Nanobody design against a bacterial antibiotic biosynthesis monooxygenase

The target is a bacterial antibiotic biosynthesis monooxygenase, with the sequence: MHEGKVHVVALFVAAPGKENELAELLESLVEPTRREAGCIRYDLLRGLPGEAGDFAFVEEWENEATLDAHSRSAHLQAVIPKVVPLLGAPANVARYRQIR

The starting binder is a nanobody, numbered sequentially along its chain: QVQLQESGGGLVQPGGSLRLSCAASGSTSSIFIIGWYRQAPGKQRELVAAIIRGDIIVYADSVKGRFTISRDNAKNTVYLQMNSLKPEDTAVYYCTATNDGFTKTYWGQGTQVTVSS

Computed backbone of the complex, before any changes:
């Protein structure tokens, strides 16, 4: 089956007092990820006051295979153990197809 | 689907110890992260300890040196040994599991740990 483009929203909630440290680690992913094959969009966002997440990535990938390769990339895998202890909840990643 | 069953909570004096257990069943081969979060009254949940990819162990700063996470793969069970307990460790402790890709998170029912004189 041919895989179409995949959009991703990843949400992060920081543990109390860990917001800045989390932001720095998430920011470190931006440039290496944008250089990956198949990465069309990889934007780090800060949540506005009152919103559910403190940070989000909004992503676009050529297909599921390139997204899967990203999940195994050295830069992501190195950061995961540093990010996990800074979270107030497990990260939430959702995948989408664009419909318009 | 993954089901998580927790046990081992209770009331303990400051300086005491408890061991929490989390038995996993179902599609356990899909688990990428398994560990413990806790939530004290009126506070946000926070990580306590986790095992990532079956080999990397992480702890929250507040529990390092006092808590130990371990696993028994034959029983699909993760343990949290909690030593030198303090009143600030009082919380509901939740076992959590997250799949590779982070698209699904599974939660246990929670077990109360109360540290009080």
């Amino acid at each position: 089956m041919h895989e179409g483009k995949v959009h991703v929203v990843a949400l992060f909630v920081a543990a109390p007092g860990k917001e800045n440290e989390l932001a720095e680690l998430l920011e470190s992913l931006v440039e290496p990820t944008r250089r990956e094959a198949g990465c069309i969009r990889y934007d780090l966002l800060r949540g506005l006051p009152g919103e559910a997440g403190d940070f989000a990535f909004v992503e676009e990938w050529e297909n599921e295979a390139t997204l899967d390769a990203h999940s195994r990339s050295a830069h992501l895998q190195a950061v995961i153990p540093k990010v996990v202890p800074l979270l107030g909840a497990p990260a939430n990643v959702a995948r989408y197809r664009q419909i318009r | 689907q993954v089901q998580l069953q927790e046990s081992g909570g209770g009331l303990v004096q400051p300086g005491g110890s408890l061991r929490l257990s989390c038995a996993a069943s179902g599609s356990t081969s899909s688990i990428f992260i398994i560990g413990w979060y806790r939530q004290a009254p009126g506070k946000q949940r926070e990580l306590v300890a986790a095992i990532i990819r079956g080999d990397i162990i992480v702890y929250a700063d507040s529990v390092k040196g006092r808590f130990t996470i371990s696993r028994d793969n034959a029983k699909n069970t993760v343990y949290l040994q909690m030593n030198s307990l303090k009143p600030e460790d009082t919380a509901v402790y939740y076992c959590t599991a997250t799949n590779d890709g982070f698209t699904k998170t599974y939660w246990g029912q929670g077990t109360q740990v109360t540290v009080s004189s």

All structures and outcomes here are computed predictions, and none has been confirmed by experiment.

The first candidate makes the substitution D55V in the binder's CDR2, and the modelled interaction gets much stronger. Neither aspartate nor valine keeps a steady contact with the target, so the gains appear elsewhere, in the binder's framework. Y37 forms a hydrogen bond to the backbone of target A89, L47 makes a backbone-to-backbone hydrogen bond with target L87, and Q44 rests against target P16. Removing the charge may let the nanobody settle differently, though the contacts do not show how. This candidate becomes the template, the best design so far, on which later candidates are built and against which they are compared.

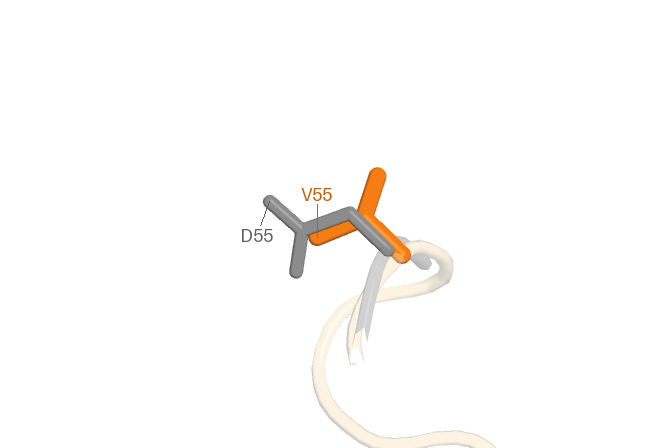
D55V, with no target residue near enough to draw; in the close-ups, old side chains are gray, new ones orange and target residues blue. Dashes in these pictures mark polar contacts in a single prediction; the description keeps to bonds found in a majority of the models.

A50W+T96F+F102Y, which changes one position in CDR2 and two in CDR3, ranks far lower. In the template, A50 and T96 only graze target V84 and P90, while F102 lies against target I80 and V93 and hydrogen-bonds to V93 backbone to backbone. The candidate has no reliable docked position. All three side chains grow, so crowding is plausible, but no single one can be blamed.

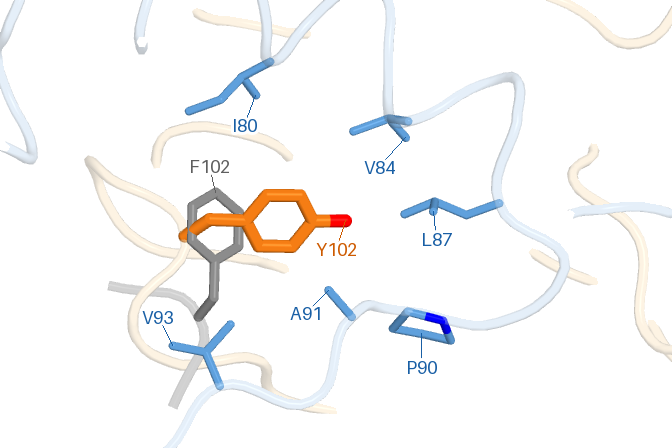
F102Y with target I80, V84, L87, P90, A91 and V93.

With F32M+F102L, in CDR1 and CDR3, the binder is predicted to bind more weakly. Both phenylalanines lean on target I80, and neither replacement does. L102 still holds target V93 through side chain and backbone, and binder T103 picks up contact with V93, but the hydrogen bond from binder Y37 to target A89 disappears. Giving up both rings may leave this part of the target helix too thinly covered.

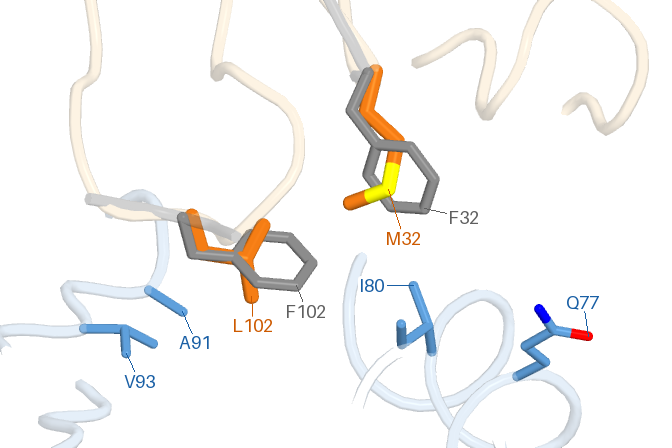
F102L and F32M with target Q77, I80, A91 and V93.

F32G changes the CDR1 position alone, and the modelled interaction gets much weaker. Glycine has no side chain to cover target I80 and makes the loop more flexible. The framework hydrogen bonds from Y37 to target A89 and from L47 to target L87 are also lost, which suggests that a ring at position 32 helps seat the nanobody as a whole.

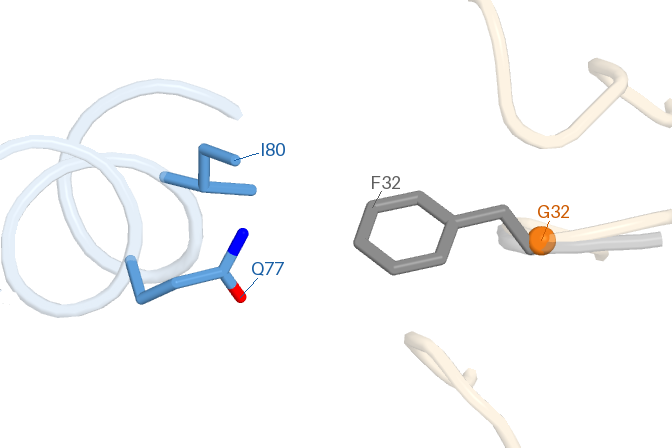
F32G with target Q77 and I80.

The CDR2 substitution I56P ranks far lower than the template. I56 makes a nonpolar contact with target P81, and with proline in its place the complex cannot be modelled with confidence. Proline has a shorter reach, lacks a backbone NH and restricts the chain, so it may both remove the contact and distort the loop.

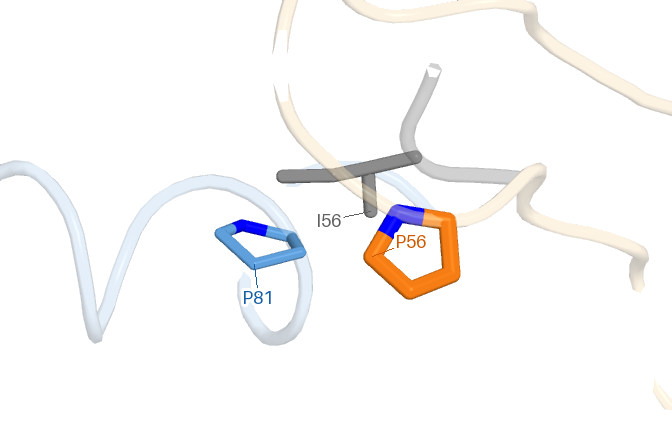
I56P with target P81.

A50W+G101K, in CDR2 and CDR3, is predicted to bind far more weakly. The original residues are small and only brush the target, A50 at V84 and G101 at V93. No trustworthy arrangement emerges for the candidate. Both candidates containing W50 share this result, hinting that there is little room there, although the lysine may also contribute.

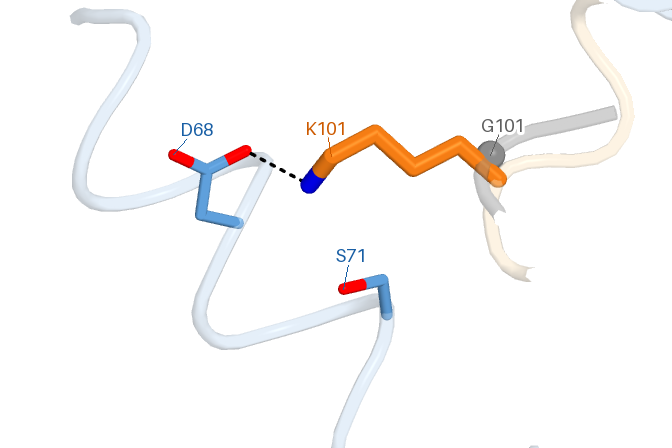
G101K with target D68 and S71.

For F32M+Y59F, in CDR1 and CDR2, the modelled interaction is much weaker. Position 59 skims target P85 with or without its hydroxyl. M32 again fails to keep the contact with target I80, and the bond from binder Y37 to target A89 again goes, even as binder F102 gains contact with target A91. The resemblance to the other changes at position 32 points to the missing ring, without clearing Y59F.

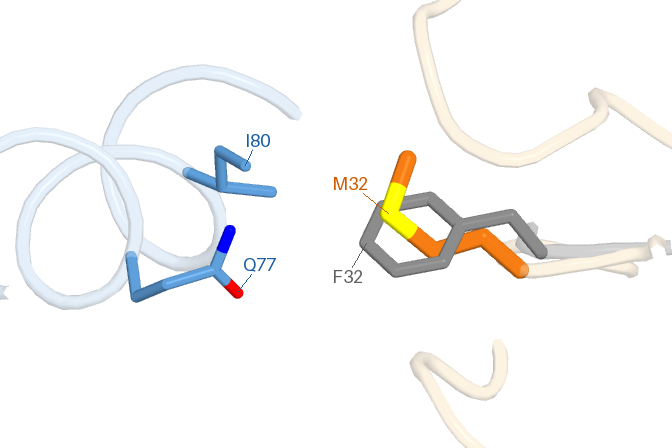
F32M with target Q77 and I80.

V58W+T105M, in CDR2 and CDR3, ranks far lower. In the template, V58 nestles among target P81, V84 and P85, and T105 sits against target P90. The prediction leaves the candidate's placement uncertain. A compact valine suits a close fit against a helix surface, and tryptophan may be too large, though the longer methionine could interfere too.

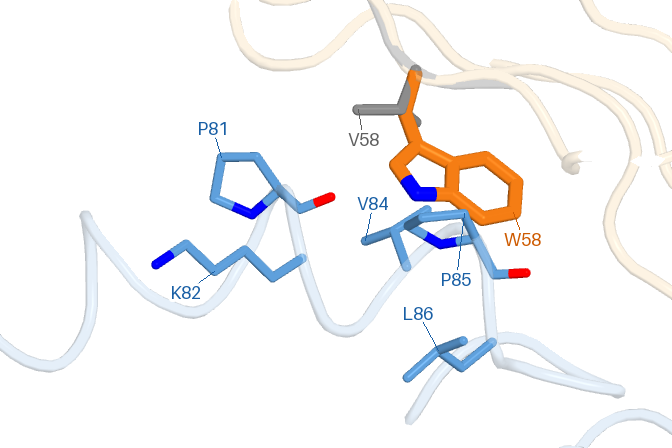
V58W, with the variant laid onto the earlier design's pose, beside target P81, K82, V84, P85 and L86.

I33M+V58W pairs the same tryptophan with a CDR1 substitution and is predicted to bind much more weakly. I33 makes only glancing contact with target I80 and V84, whereas V58 is well engaged with target P81, V84 and P85. Once more, no dependable complex forms in the model. W58 is the common factor and so the likelier cause, but it is never tested alone.

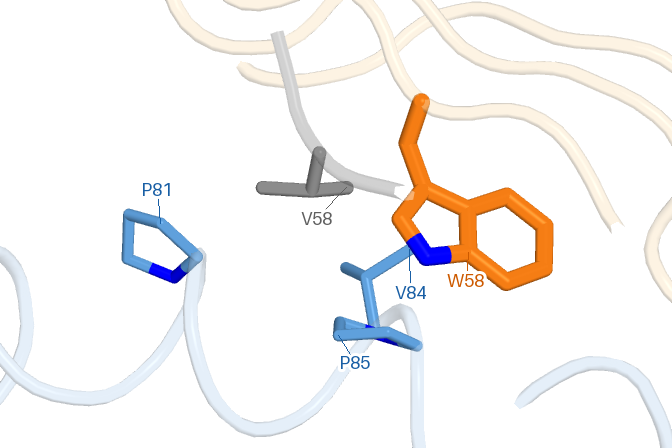
V58W with target P81, V84 and P85.

Under I52W+T105L, in CDR2 and CDR3, the modelled interaction gets far weaker. I52 fits against target I80, P81 and V84, and T105 against target P90. The candidate docks with too little confidence for its contacts to be read. Both replacements are nonpolar and larger, so matching the surface's nonpolar character appears to be insufficient if the shape is a poor fit.

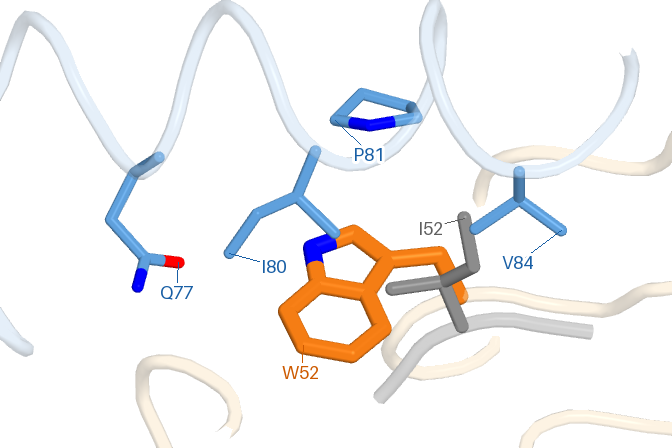
I52W with target Q77, I80, P81 and V84.

T96I+F102P, both in CDR3, ranks much lower. T96 has only marginal contact with target P90, but F102 engages target I80 and V93 and pairs with the backbone of V93. The model finds no convincing placement for the candidate. Proline cannot donate a backbone hydrogen bond and fits poorly into strand pairing, making it a reasonable suspect, though T96I is not separated from it.

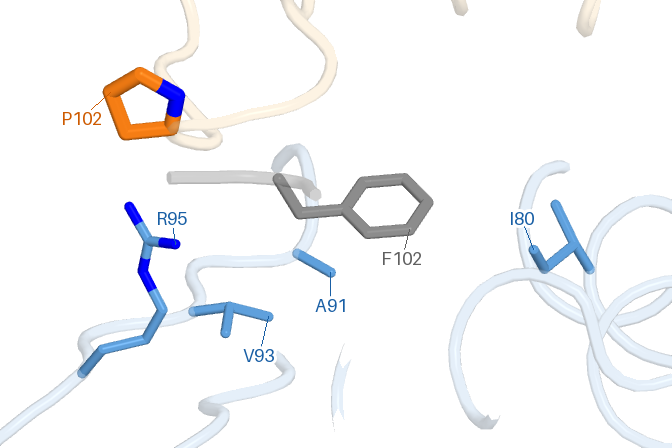
F102P, with the variant laid onto the earlier design's pose, beside target I80, A91, V93 and R95.

G101D+T105S, also both in CDR3, is predicted to bind more tightly. Where glycine only grazed target V93, D101 lies against target R95 and forms a salt bridge with it. S105 keeps the contact with target P90 despite being smaller than threonine. The new charge pair is the most visible explanation, although the two substitutions are not tested separately. Both are carried into the template.

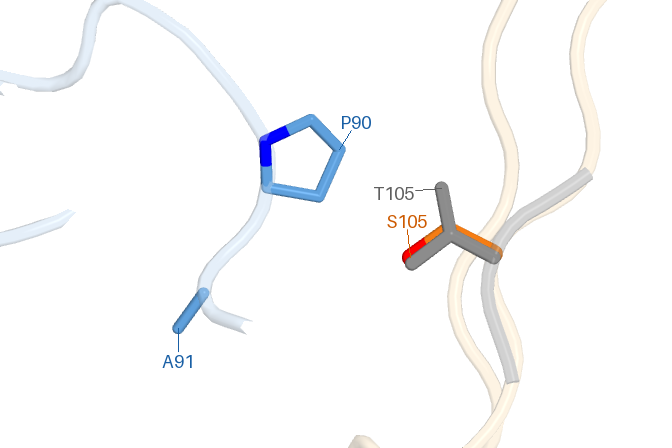
T105S with target P90 and A91.

I33Y+R53H+F102A alters all three CDRs and ranks far lower. In the template, I33 lightly touches target V84, R53 hydrogen-bonds to target Q77, and F102 holds target I80 and V93. The candidate's binding geometry is unresolved. Added bulk at 33, shorter reach at 53 and the loss of most of the side chain at 102 could each play a part.

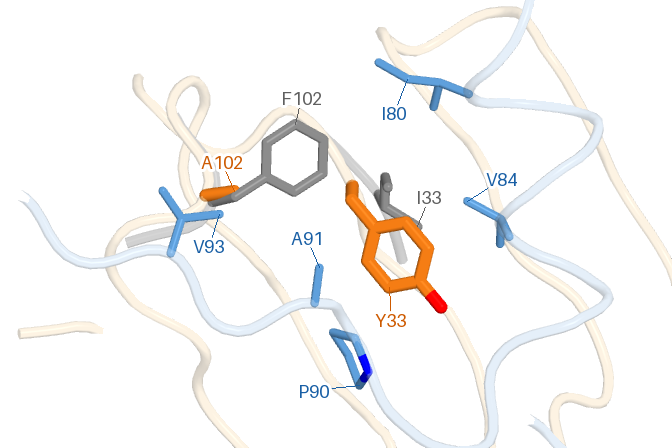
F102A and I33Y with target I80, V84, P90, A91 and V93.

With F102M alone in CDR3, the modelled interaction is about unchanged. Methionine gives up the contact with target I80 but keeps both the side-chain contact and the backbone hydrogen bond with target V93. This suggests that V93 is the more important partner and that position 102 need not be aromatic. The template retains F102.

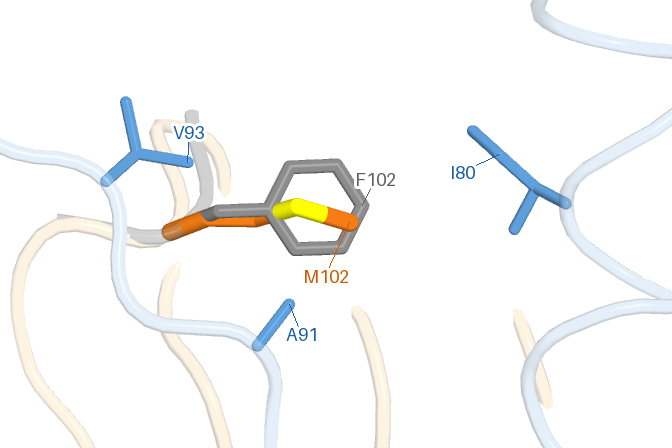
F102M with target I80, A91 and V93.

Y59W+F102L, in CDR2 and CDR3, is predicted to bind far more weakly. W59, like the tyrosine, hardly reaches target P85. L102 still touches target V93 but loses the backbone bond to it, along with the contact with target I80. In the framework, Y37 lets go of target L87 and A89, and L47 loses its backbone bond to target L87. Leucine kept the V93 bond in F32M+F102L, so these widespread losses may owe something to W59 or to the combination.

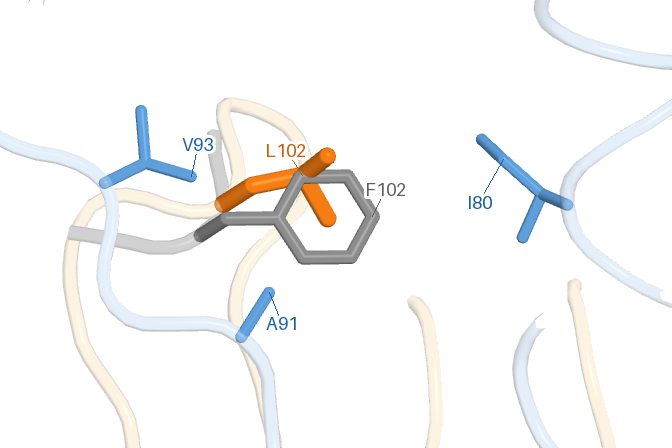
F102L with target I80, A91 and V93.

The CDR3 substitution D101E ranks about level with the template. Glutamate preserves the salt bridge with target R95, though it no longer lies as closely against that residue. The negative charge seems to matter more than the exact length of the side chain. D101 stays.

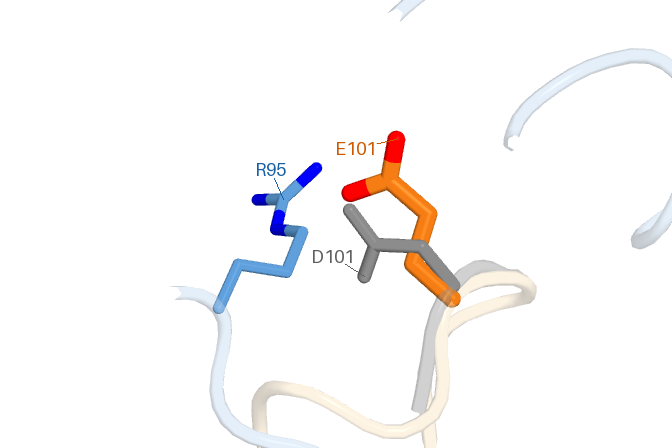
D101E with target R95.

F32Y+I57K+D100R makes one substitution in each CDR, and the modelled interaction gets stronger. Y32 keeps an aromatic ring but exchanges the contact with target I80 for a hydrogen bond to target Q77. D100, which paired with target R72 in the starting design, has no steady partner in the template, and arginine in its place forms a salt bridge with target D68. Position 57 has no lasting target contact as either isoleucine or lysine. The two new polar contacts plausibly account for the gain, but their shares are unknown. All three substitutions enter the template.

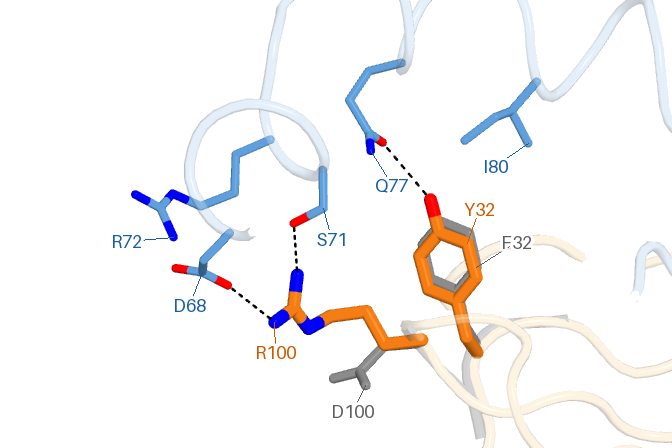
F32Y and D100R with target D68, S71, R72, Q77 and I80.

D101I+T103I, both in CDR3, ranks far lower. I101 cannot form the salt bridge with target R95 and only just reaches it. T103 sits against target V93, whereas I103 merely brushes target V93 and R95, and the neighboring binder F102 comes away from target I80. Together with the tolerance of glutamate, this suggests that R95 wants an acidic partner, though the change at 103 may add to the loss.

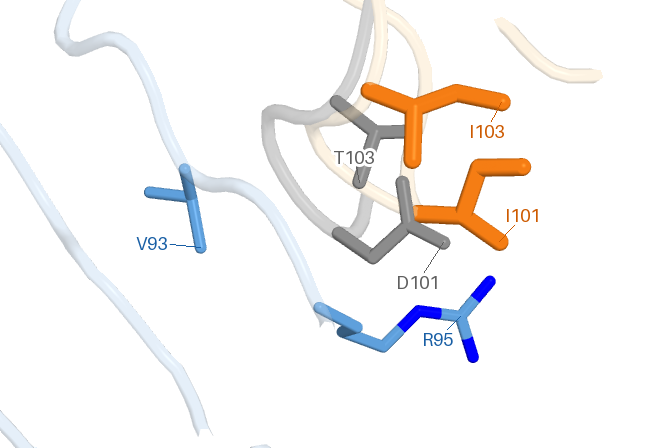
T103I and D101I with target V93 and R95.

F102T, in CDR3, is predicted to bind more weakly. Threonine loses the contacts with target I80 and V93 and the backbone bond to V93, leaving only a faint touch on target R95. Binder T103 gains a hydrogen bond to the V93 backbone, which apparently does not compensate. Set beside F102M, this suggests that the position needs a longer nonpolar side chain to hold the loop against the target strand. The template keeps F102.

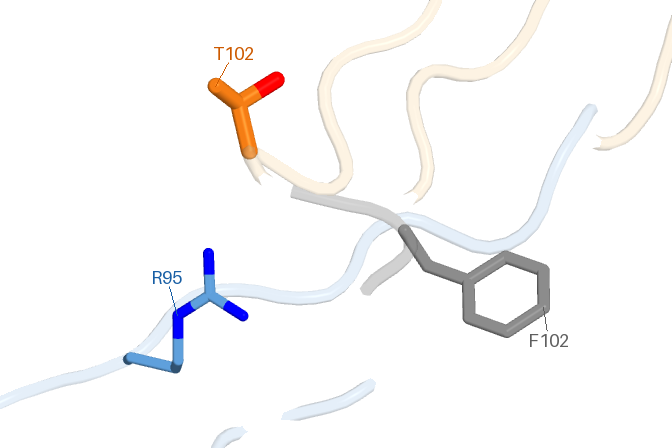
F102T, with the old binder laid onto the new pose, beside target R95.

The best design overall carries F32Y+D55V+I57K+D100R+G101D+T105S. It ranks far higher than the starting nanobody, and its interface is predicted with confidence. Its sequence is: QVQLQESGGGLVQPGGSLRLSCAASGSTSSIYIIGWYRQAPGKQRELVAAIIRGVIKVYADSVKGRFTISRDNAKNTVYLQMNSLKPEDTAVYYCTATNRDFTKSYWGQGTQVTVSS

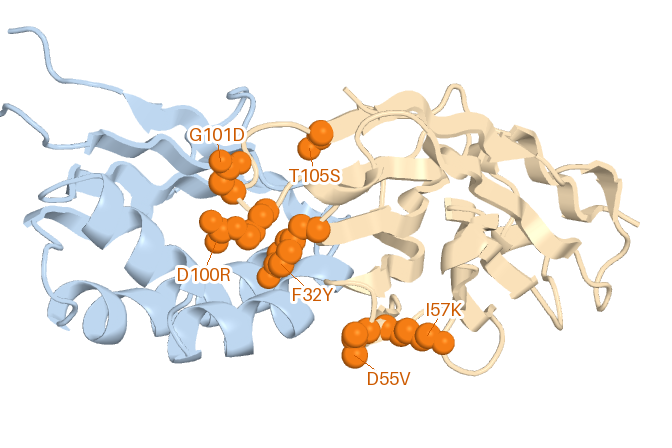
The whole final complex, with the target in pale blue, the binder in pale orange and side chains that differ from the start as orange spheres.

The predictions favor a binder that covers the target's helical patch of I80, P81, V84 and P85 with moderately sized nonpolar side chains, here I52, I56, V58 and L47. The framework takes a large part. Y37 and W107 lie on the target's loop from L87 to P90, while Y37, R45 and L47 hydrogen-bond to its backbone. Q44 meets target P16, and D61 pairs with target K18. Valine is favored over aspartate at binder position 55, despite making no steady contact.

In CDR3, the favored arrangement has phenylalanine or methionine at 102, bonded backbone to backbone with target V93, with T103 alongside and a small residue at 105 against target P90. An acidic residue at 101 complements target R95. The best design also has arginine at 100 facing target D68 and, in CDR1, tyrosine at 32 reaching target Q77, two features introduced together.

The predictions disfavor removing the ring at 32, proline at 56 and threonine at 102. With less certainty, because the substitutions come in combinations, they also argue against tryptophan at 50, 52, 58 or 59, proline or alanine at 102, losing the acid at 101, and larger side chains at 96 or 105.